Client: A phenylalanine stands out at this site, in a cysteine-rich loop of transcription elongation factor 1 homolog from Chloropicon.

The target: MGKRKSSAPPPAKKKQPKVPTIFDCPFCQRKKSVTAELRHKTGTARIECRHCKAYYDCEINSLSEPIDVYSEWIDKCEQENEDYDE

The starting nanobody: QVQLVESGGGLVQPGGRLRLSCAASGFNIRLAYLQWYRQSPGTERELVAAINGGNGATDYGDSVKGRFTISRDNAKTTVYLEMNSLKPEDTATYYCSAYVLFEQYWGRGTQVTVSS

Numbering runs sequentially along each chain, without an antibody scheme. Mutated residues are the binder's, and their partners are the target's.

Consultant: That is the target's Phe27, and the site also takes in His51 to Ala54 and a helical stretch from Tyr70 to Asp85. All structures and outcomes here are computed rather than measured.

Client: Binder Asn52, in CDR2, touches Phe27 and hydrogen-bonds to the Cys52 backbone. Explain what asparagine 52 to phenylalanine does to binding.

Consultant: It leaves predicted binding about unchanged. The ring lies against Phe27 and Ala54, perhaps offsetting the lost hydrogen bond. Asn52 stays.

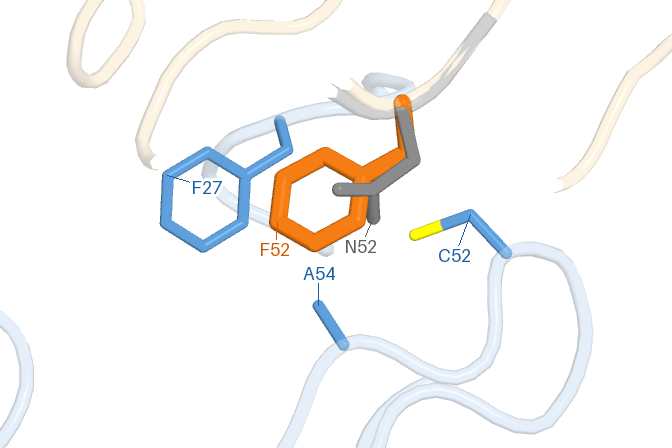
Asparagine 52 to phenylalanine, with the old side chain gray, the new one orange, and target Phe27, Cys52 and Ala54 blue. Each close-up shows one of several predicted models, with close polar atoms joined by dashes; only those that persist from model to model count as bonds in the text.

Client: Ala57 in CDR2 grazes Cys52, and Leu101 in CDR3 rests on Cys77, Glu78 and Asn81. How does alanine 57 to valine with leucine 101 to methionine look?

Consultant: Promising: predicted binding improves, making this the running best. Val57 reaches Cys52 and Lys53, while Met101 keeps leucine's partners. The larger valine may fill a gap, though neither mutation is isolated.

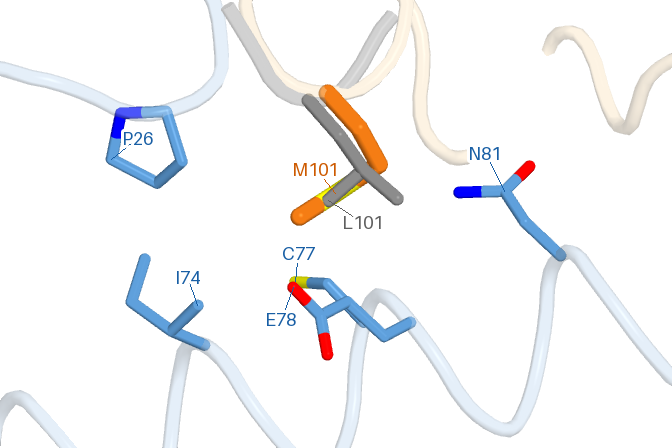
Leucine 101 to methionine, near target Cys77, Glu78 and Asn81.

Client: Ala32 in CDR1 brushes the target's Phe27, and Met101 lies along the helix. Is alanine 32 to valine with methionine 101 to proline harmful or helpful?

Consultant: Very harmful, apparently, as the model finds no convincing pose. Proline may distort CDR3, or valine may crowd CDR1.

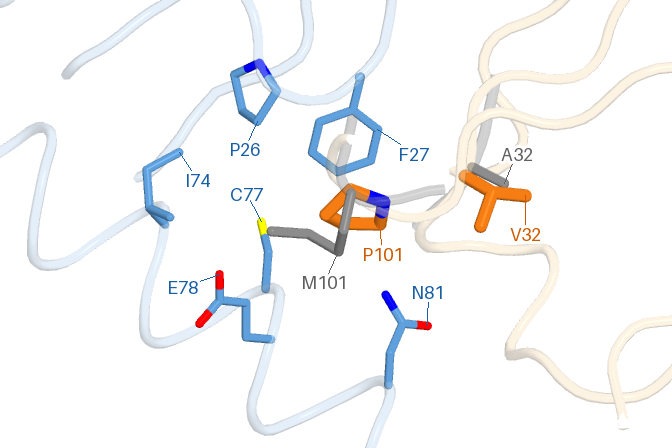
Alanine 32 to valine and methionine 101 to proline, near target Phe27 and Cys77.

Client: Val100 hardly reaches Asn81, while Met101 touches Cys77, Glu78 and Asn81. Give a verdict on valine 100 to arginine with methionine 101 to isoleucine.

Consultant: Tighter, as predicted, and both join the running best. Arg100 lies against Asn81 and forms a salt bridge with Asp85. Ile101 touches Cys77, its backbone hydrogen-bonding to Gln29, and binder Asp59 gains a bond to His51. A positive charge plausibly suits this acidic helix, but the credit is shared.

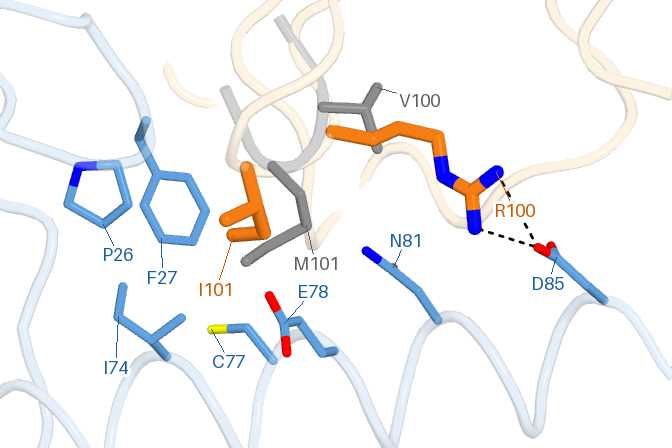
Valine 100 to arginine and methionine 101 to isoleucine, near target Cys77, Asn81 and Asp85.

Client: Ala32 only skims the target's Phe27. What does alanine 32 to tyrosine do?

Consultant: It severely impairs predicted binding, leaving no reliable pose. This position probably has little room for a larger side chain.

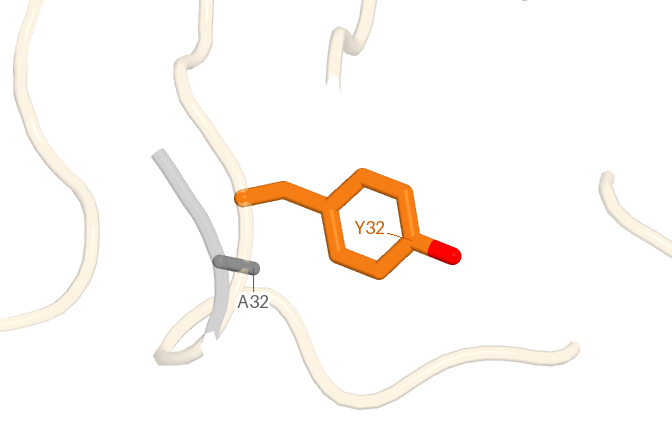
Alanine 32 to tyrosine, with no target residue close enough to draw.

Client: Asn55 bonds to the backbone of Cys52 and Lys53, and Tyr99 leans on Gln29. How does asparagine 55 to arginine with tyrosine 99 to arginine look?

Consultant: Poor; modelled binding deteriorates. Arg55 keeps the Lys53 bond and reaches Tyr55, but loses Cys52. Arg99 touches Phe27 and bonds to Gln29, which Ile101 releases. The new contacts seem not to repay the lost ones.

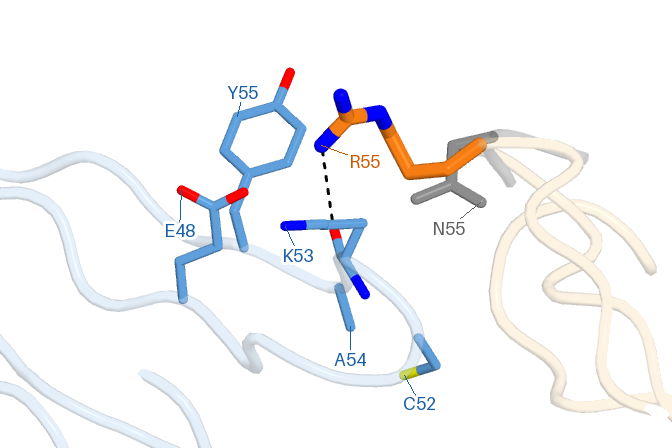
Asparagine 55 to arginine, near target Cys52, Lys53 and Tyr55.

Client: Leu31 in CDR1 touches Glu80, and Tyr99 touches Gln29. Is leucine 31 to aspartate with tyrosine 99 to aspartate harmful or helpful?

Consultant: Badly harmful in the prediction, with no trustworthy pose. Glu80 could repel Asp31, and both mutations give up packing surface.

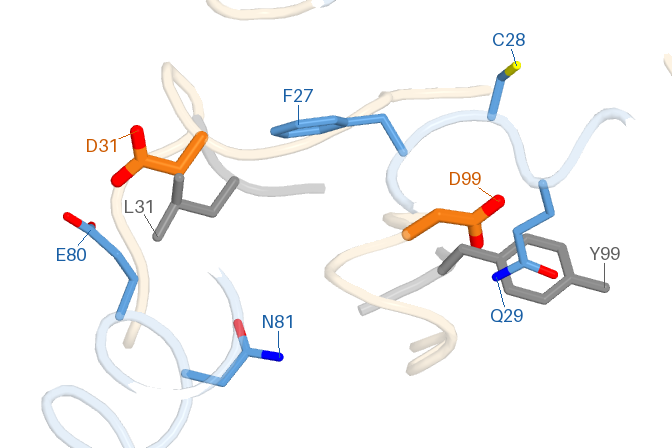
Leucine 31 to aspartate and tyrosine 99 to aspartate, near target Gln29 and Glu80.

Client: Tyr33 in CDR1 covers the target's Phe27, Cys28 and Cys52, while Asp59 bonds to His51. Your verdict on tyrosine 33 to asparagine with aspartate 59 to glycine?

Consultant: Much looser, by prediction, and the binder has no settled placement. Losing the ring, the hydrogen bond or both could be responsible.

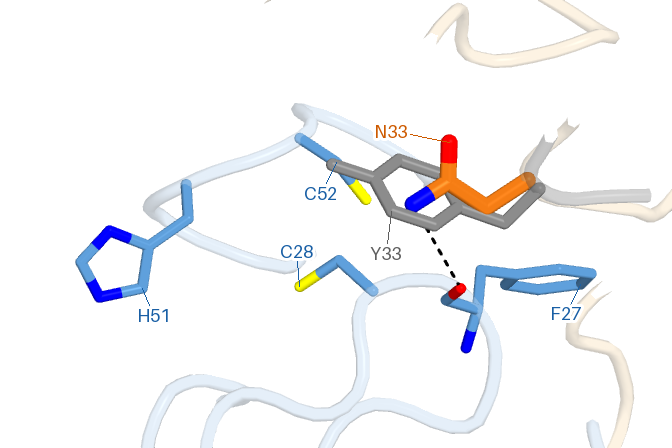
Tyrosine 33 to asparagine, near target Phe27, Cys28 and Cys52.

Client: Ile101 touches Cys77 and bonds through its backbone to Gln29. Explain what isoleucine 101 to phenylalanine does.

Consultant: It greatly weakens computed binding. Phe101 touches Cys77, Glu78 and Asn81, but the Gln29 bond disappears. A rigid ring may fit awkwardly against the helix.

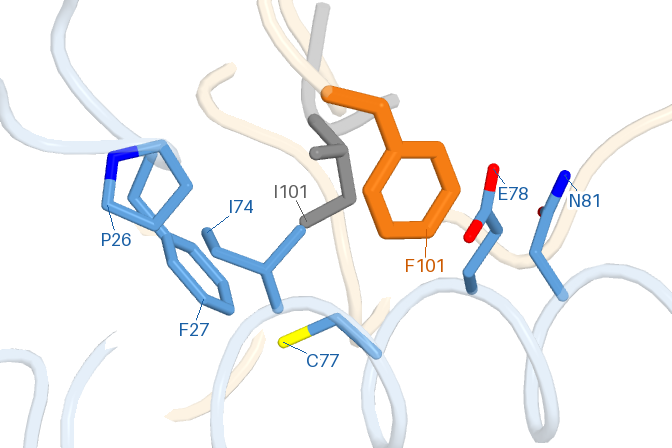
Isoleucine 101 to phenylalanine, near target Cys77, Glu78 and Asn81.

Client: Binder Asn28 rests on Tyr84, and Leu31 on Glu80. How does asparagine 28 to serine with leucine 31 to methionine look?

Consultant: Poor, with predicted binding reduced. Ser28 still meets Tyr84, and Met31 adds Cys77, so the contacts don't explain the decline.

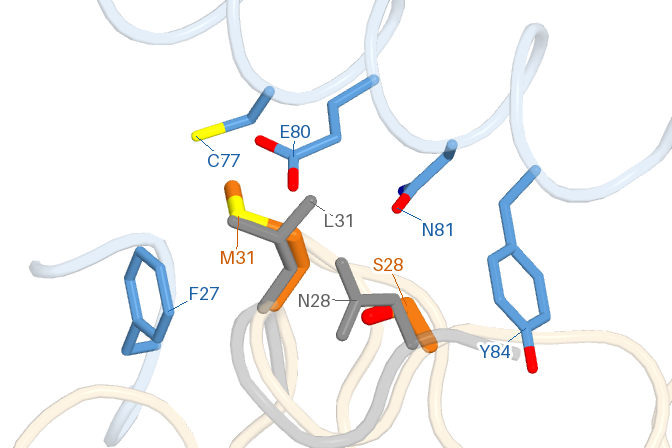
Asparagine 28 to serine and leucine 31 to methionine, near target Cys77, Glu80 and Tyr84.

Client: Tyr33 spans the target's Phe27, Cys28 and Cys52. Is tyrosine 33 to glutamine harmful or helpful?

Consultant: Very harmful to predicted binding. Gln33 retains only Cys28, and binder Asn52 and Ile101 lose their hydrogen bonds, although others form elsewhere. This lone mutation suggests that the broad ring holds the two target loops against the binder.

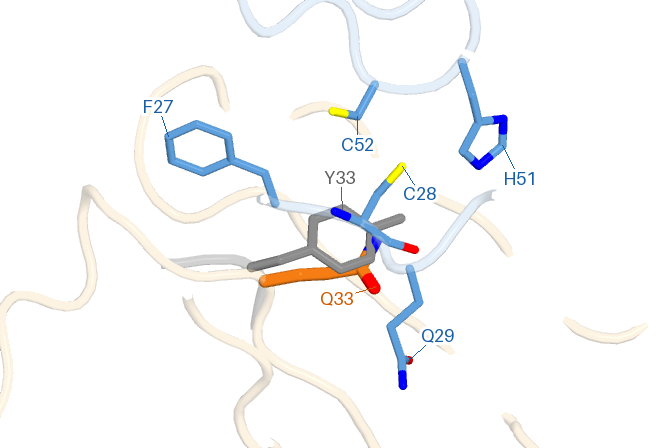
Tyrosine 33 to glutamine, near target Phe27, Cys28 and Cys52.

Client: Gly26 in CDR1 just skirts Tyr84 and Asp85, and Tyr33 sits on that same patch. Tighter, looser or the same for glycine 26 to phenylalanine with tyrosine 33 to arginine?

Consultant: Far looser in the model. Phe26 finds no lasting partner. Arg33 touches Phe27 and Cys28 and bonds to Gln29, but misses Cys52, and several CDR2 contacts go. Arginine probably cannot replace the ring, though Phe26 may contribute.

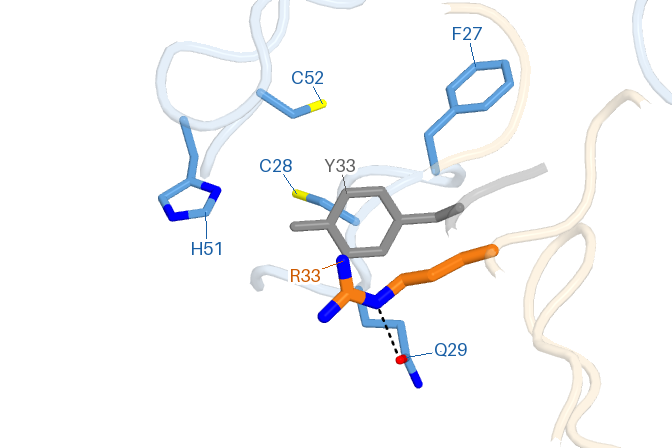
Tyrosine 33 to arginine, near target Phe27, Cys28 and Gln29.

Client: Asn28 meets Tyr84, and Leu31 meets Glu80. What does asparagine 28 to phenylalanine with leucine 31 to tyrosine do?

Consultant: It sharply impairs predicted binding. Both rings keep those partners, and the binder's Gly26 backbone gains a bond to Tyr84, so the contacts offer no clear reason.

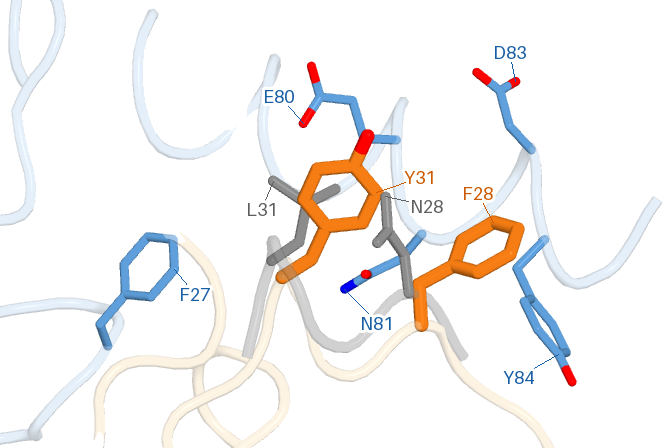
Asparagine 28 to phenylalanine and leucine 31 to tyrosine, near target Glu80 and Tyr84.

Client: Tyr33 covers Phe27 and its neighboring cysteines, and Arg100 pairs with Asp85. How does tyrosine 33 to isoleucine with arginine 100 to methionine look?

Consultant: Very poor: predicted binding collapses, and no credible pose emerges. Hydrophobic replacements seem insufficient when the ring and the charge go together.

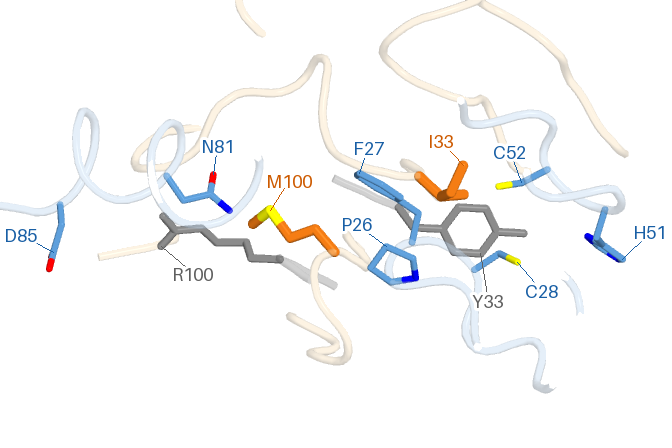
Tyrosine 33 to isoleucine and arginine 100 to methionine, near target Phe27, Cys52 and Asp85.

Client: Tyr33 touches the target's Cys52, Phe27 and Cys28, and binder Asn52 bonds to the Cys52 backbone. Is tyrosine 33 to glutamate with asparagine 52 to valine harmful or helpful?

Consultant: Strongly harmful, the model suggests. Glu33 gains backbone bonds with Phe27 and Gln29 and a salt bridge to target Arg30. Val52 merely touches Cys52, while Val57 and Asn55 lose contacts. New polar bonds apparently cannot make up for the missing ring and loosened CDR2.

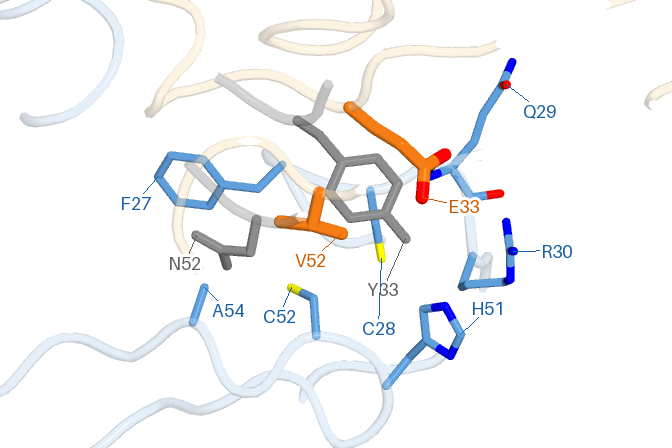
Tyrosine 33 to glutamate and asparagine 52 to valine, near target Phe27, Arg30 and Cys52.

Client: Asn28 rests on Tyr84, while Ile101 engages Cys77 and Gln29. Give a verdict on asparagine 28 to valine with isoleucine 101 to phenylalanine.

Consultant: Looser, as computed. Val28 keeps Tyr84 and Phe101 touches Cys77 and Glu78, but the Gln29 bond goes and Arg100 leaves Asn81. Why the drop is milder than with Phe101 alone is unclear.

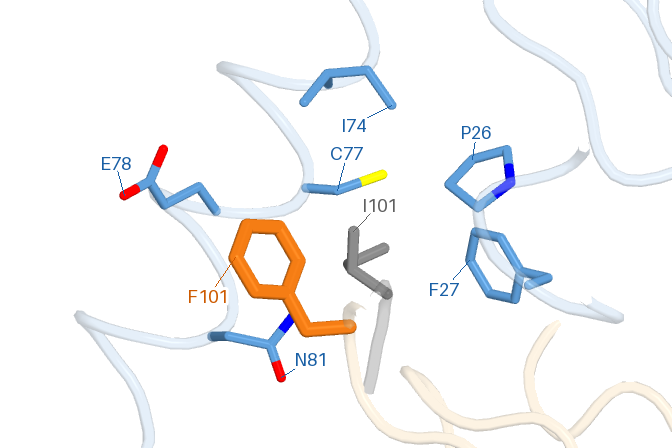
Isoleucine 101 to phenylalanine, near target Cys77, Glu78 and Asn81.

Client: Asp59 bonds to His51, and Ile101 to Gln29 while touching Cys77. Explain what aspartate 59 to leucine with isoleucine 101 to methionine does.

Consultant: It impairs expected binding heavily. Leu59 has no stable partner, and Arg100 loses its salt bridge. Met101 touches Cys77 and Glu78 and bonds backbone to backbone with Pro26. Methionine served in an earlier running best, so losing the His51 bond is a plausible cause, though unproven.

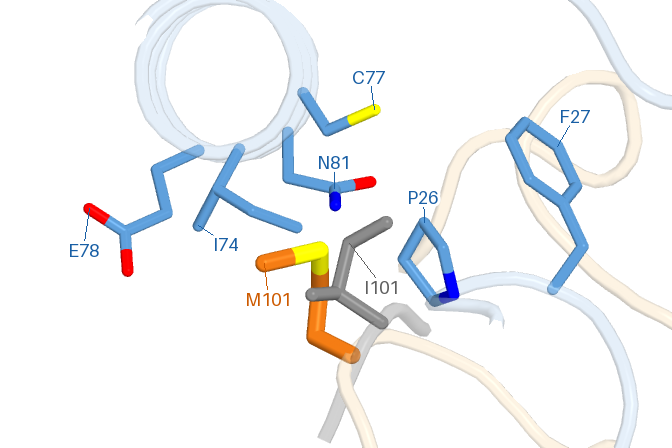
Isoleucine 101 to methionine, near target Pro26, Cys77 and Glu78.

Client: The binder's own Phe27, in CDR1, brushes Tyr84. How does phenylalanine 27 to tryptophan look?

Consultant: Promising: predicted binding improves, and this becomes the running best. The Trp27 backbone hydrogen-bonds to Tyr84, binder Asn28 bonds to Glu80 and Asn81, and binder Arg30 forms a salt bridge with Glu80. The larger ring probably acts indirectly, settling CDR1 against the helix.

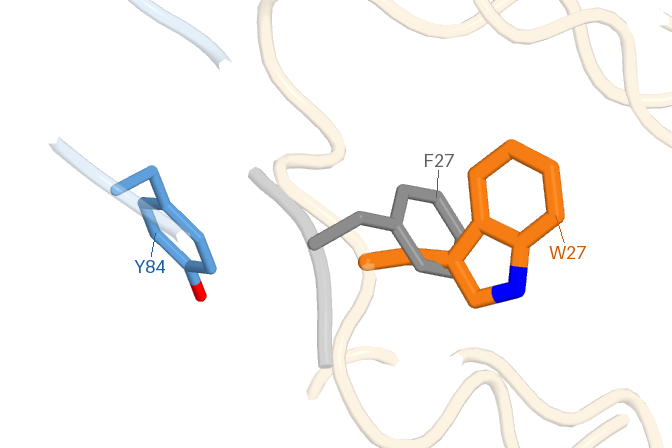
Phenylalanine 27 to tryptophan, near target Tyr84.

Client: Asn52 and Asn55 both bond to the Cys52 backbone, and Asn55 also to that of Lys53. Is asparagine 52 to arginine with asparagine 55 to aspartate harmful or helpful?

Consultant: Very harmful, by prediction. Arg52 bonds to the His51 backbone instead, Asp55 only touches Lys53, and CDR1 loses its newly gained hydrogen bonds. Compact amides likely suit this stretch of backbone better.

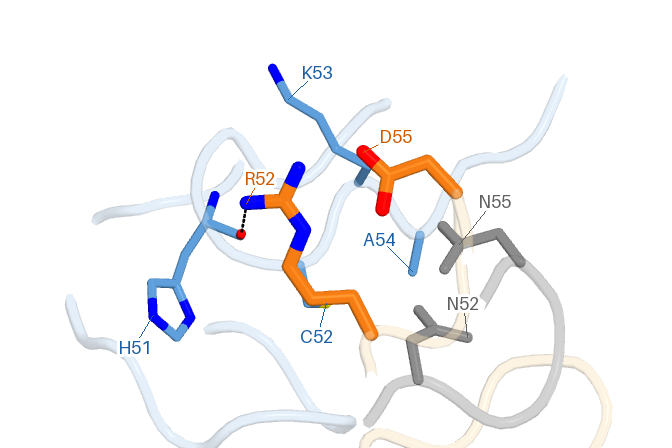
Asparagine 52 to arginine and asparagine 55 to aspartate, near target His51, Cys52 and Lys53.

Client: Which design is best overall?

Consultant: The one carrying Trp27, Val57, Arg100 and Ile101. It is predicted to bind far better than the start, with a confidently modelled interface.

Its sequence: QVQLVESGGGLVQPGGRLRLSCAASGWNIRLAYLQWYRQSPGTERELVAAINGGNGVTDYGDSVKGRFTISRDNAKTTVYLEMNSLKPEDTATYYCSAYRIFEQYWGRGTQVTVSS

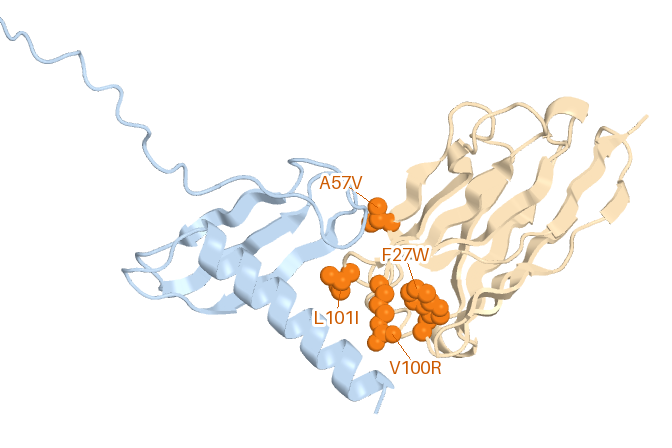
The final complex, target pale blue and binder pale orange, with side chains that differ from the start as orange spheres.

Client: So what does this target want from a binder?

Consultant: The predictions favor Tyr33's aromatic ring over the target's Phe27, Cys28 and Cys52, with Leu31 and Ile101 packing on Phe27 and Cys77, and Tyr99 on Gln29. In CDR2, they favor asparagines at 52 and 55 for backbone hydrogen bonds, a compact hydrophobic Val57, and Asp59 facing His51. The acidic helix suits positive and polar partners: Arg100 for Asp85, binder Arg30 for Glu80, and Asn28 for Glu80 and Asn81, apparently helped by Trp27.

They disfavor bulk at 32, phenylalanine at 101 and every tested replacement of Tyr33. Acidic residues at 31 and 99 and proline at 101 also look risky, though that evidence comes only from paired mutations.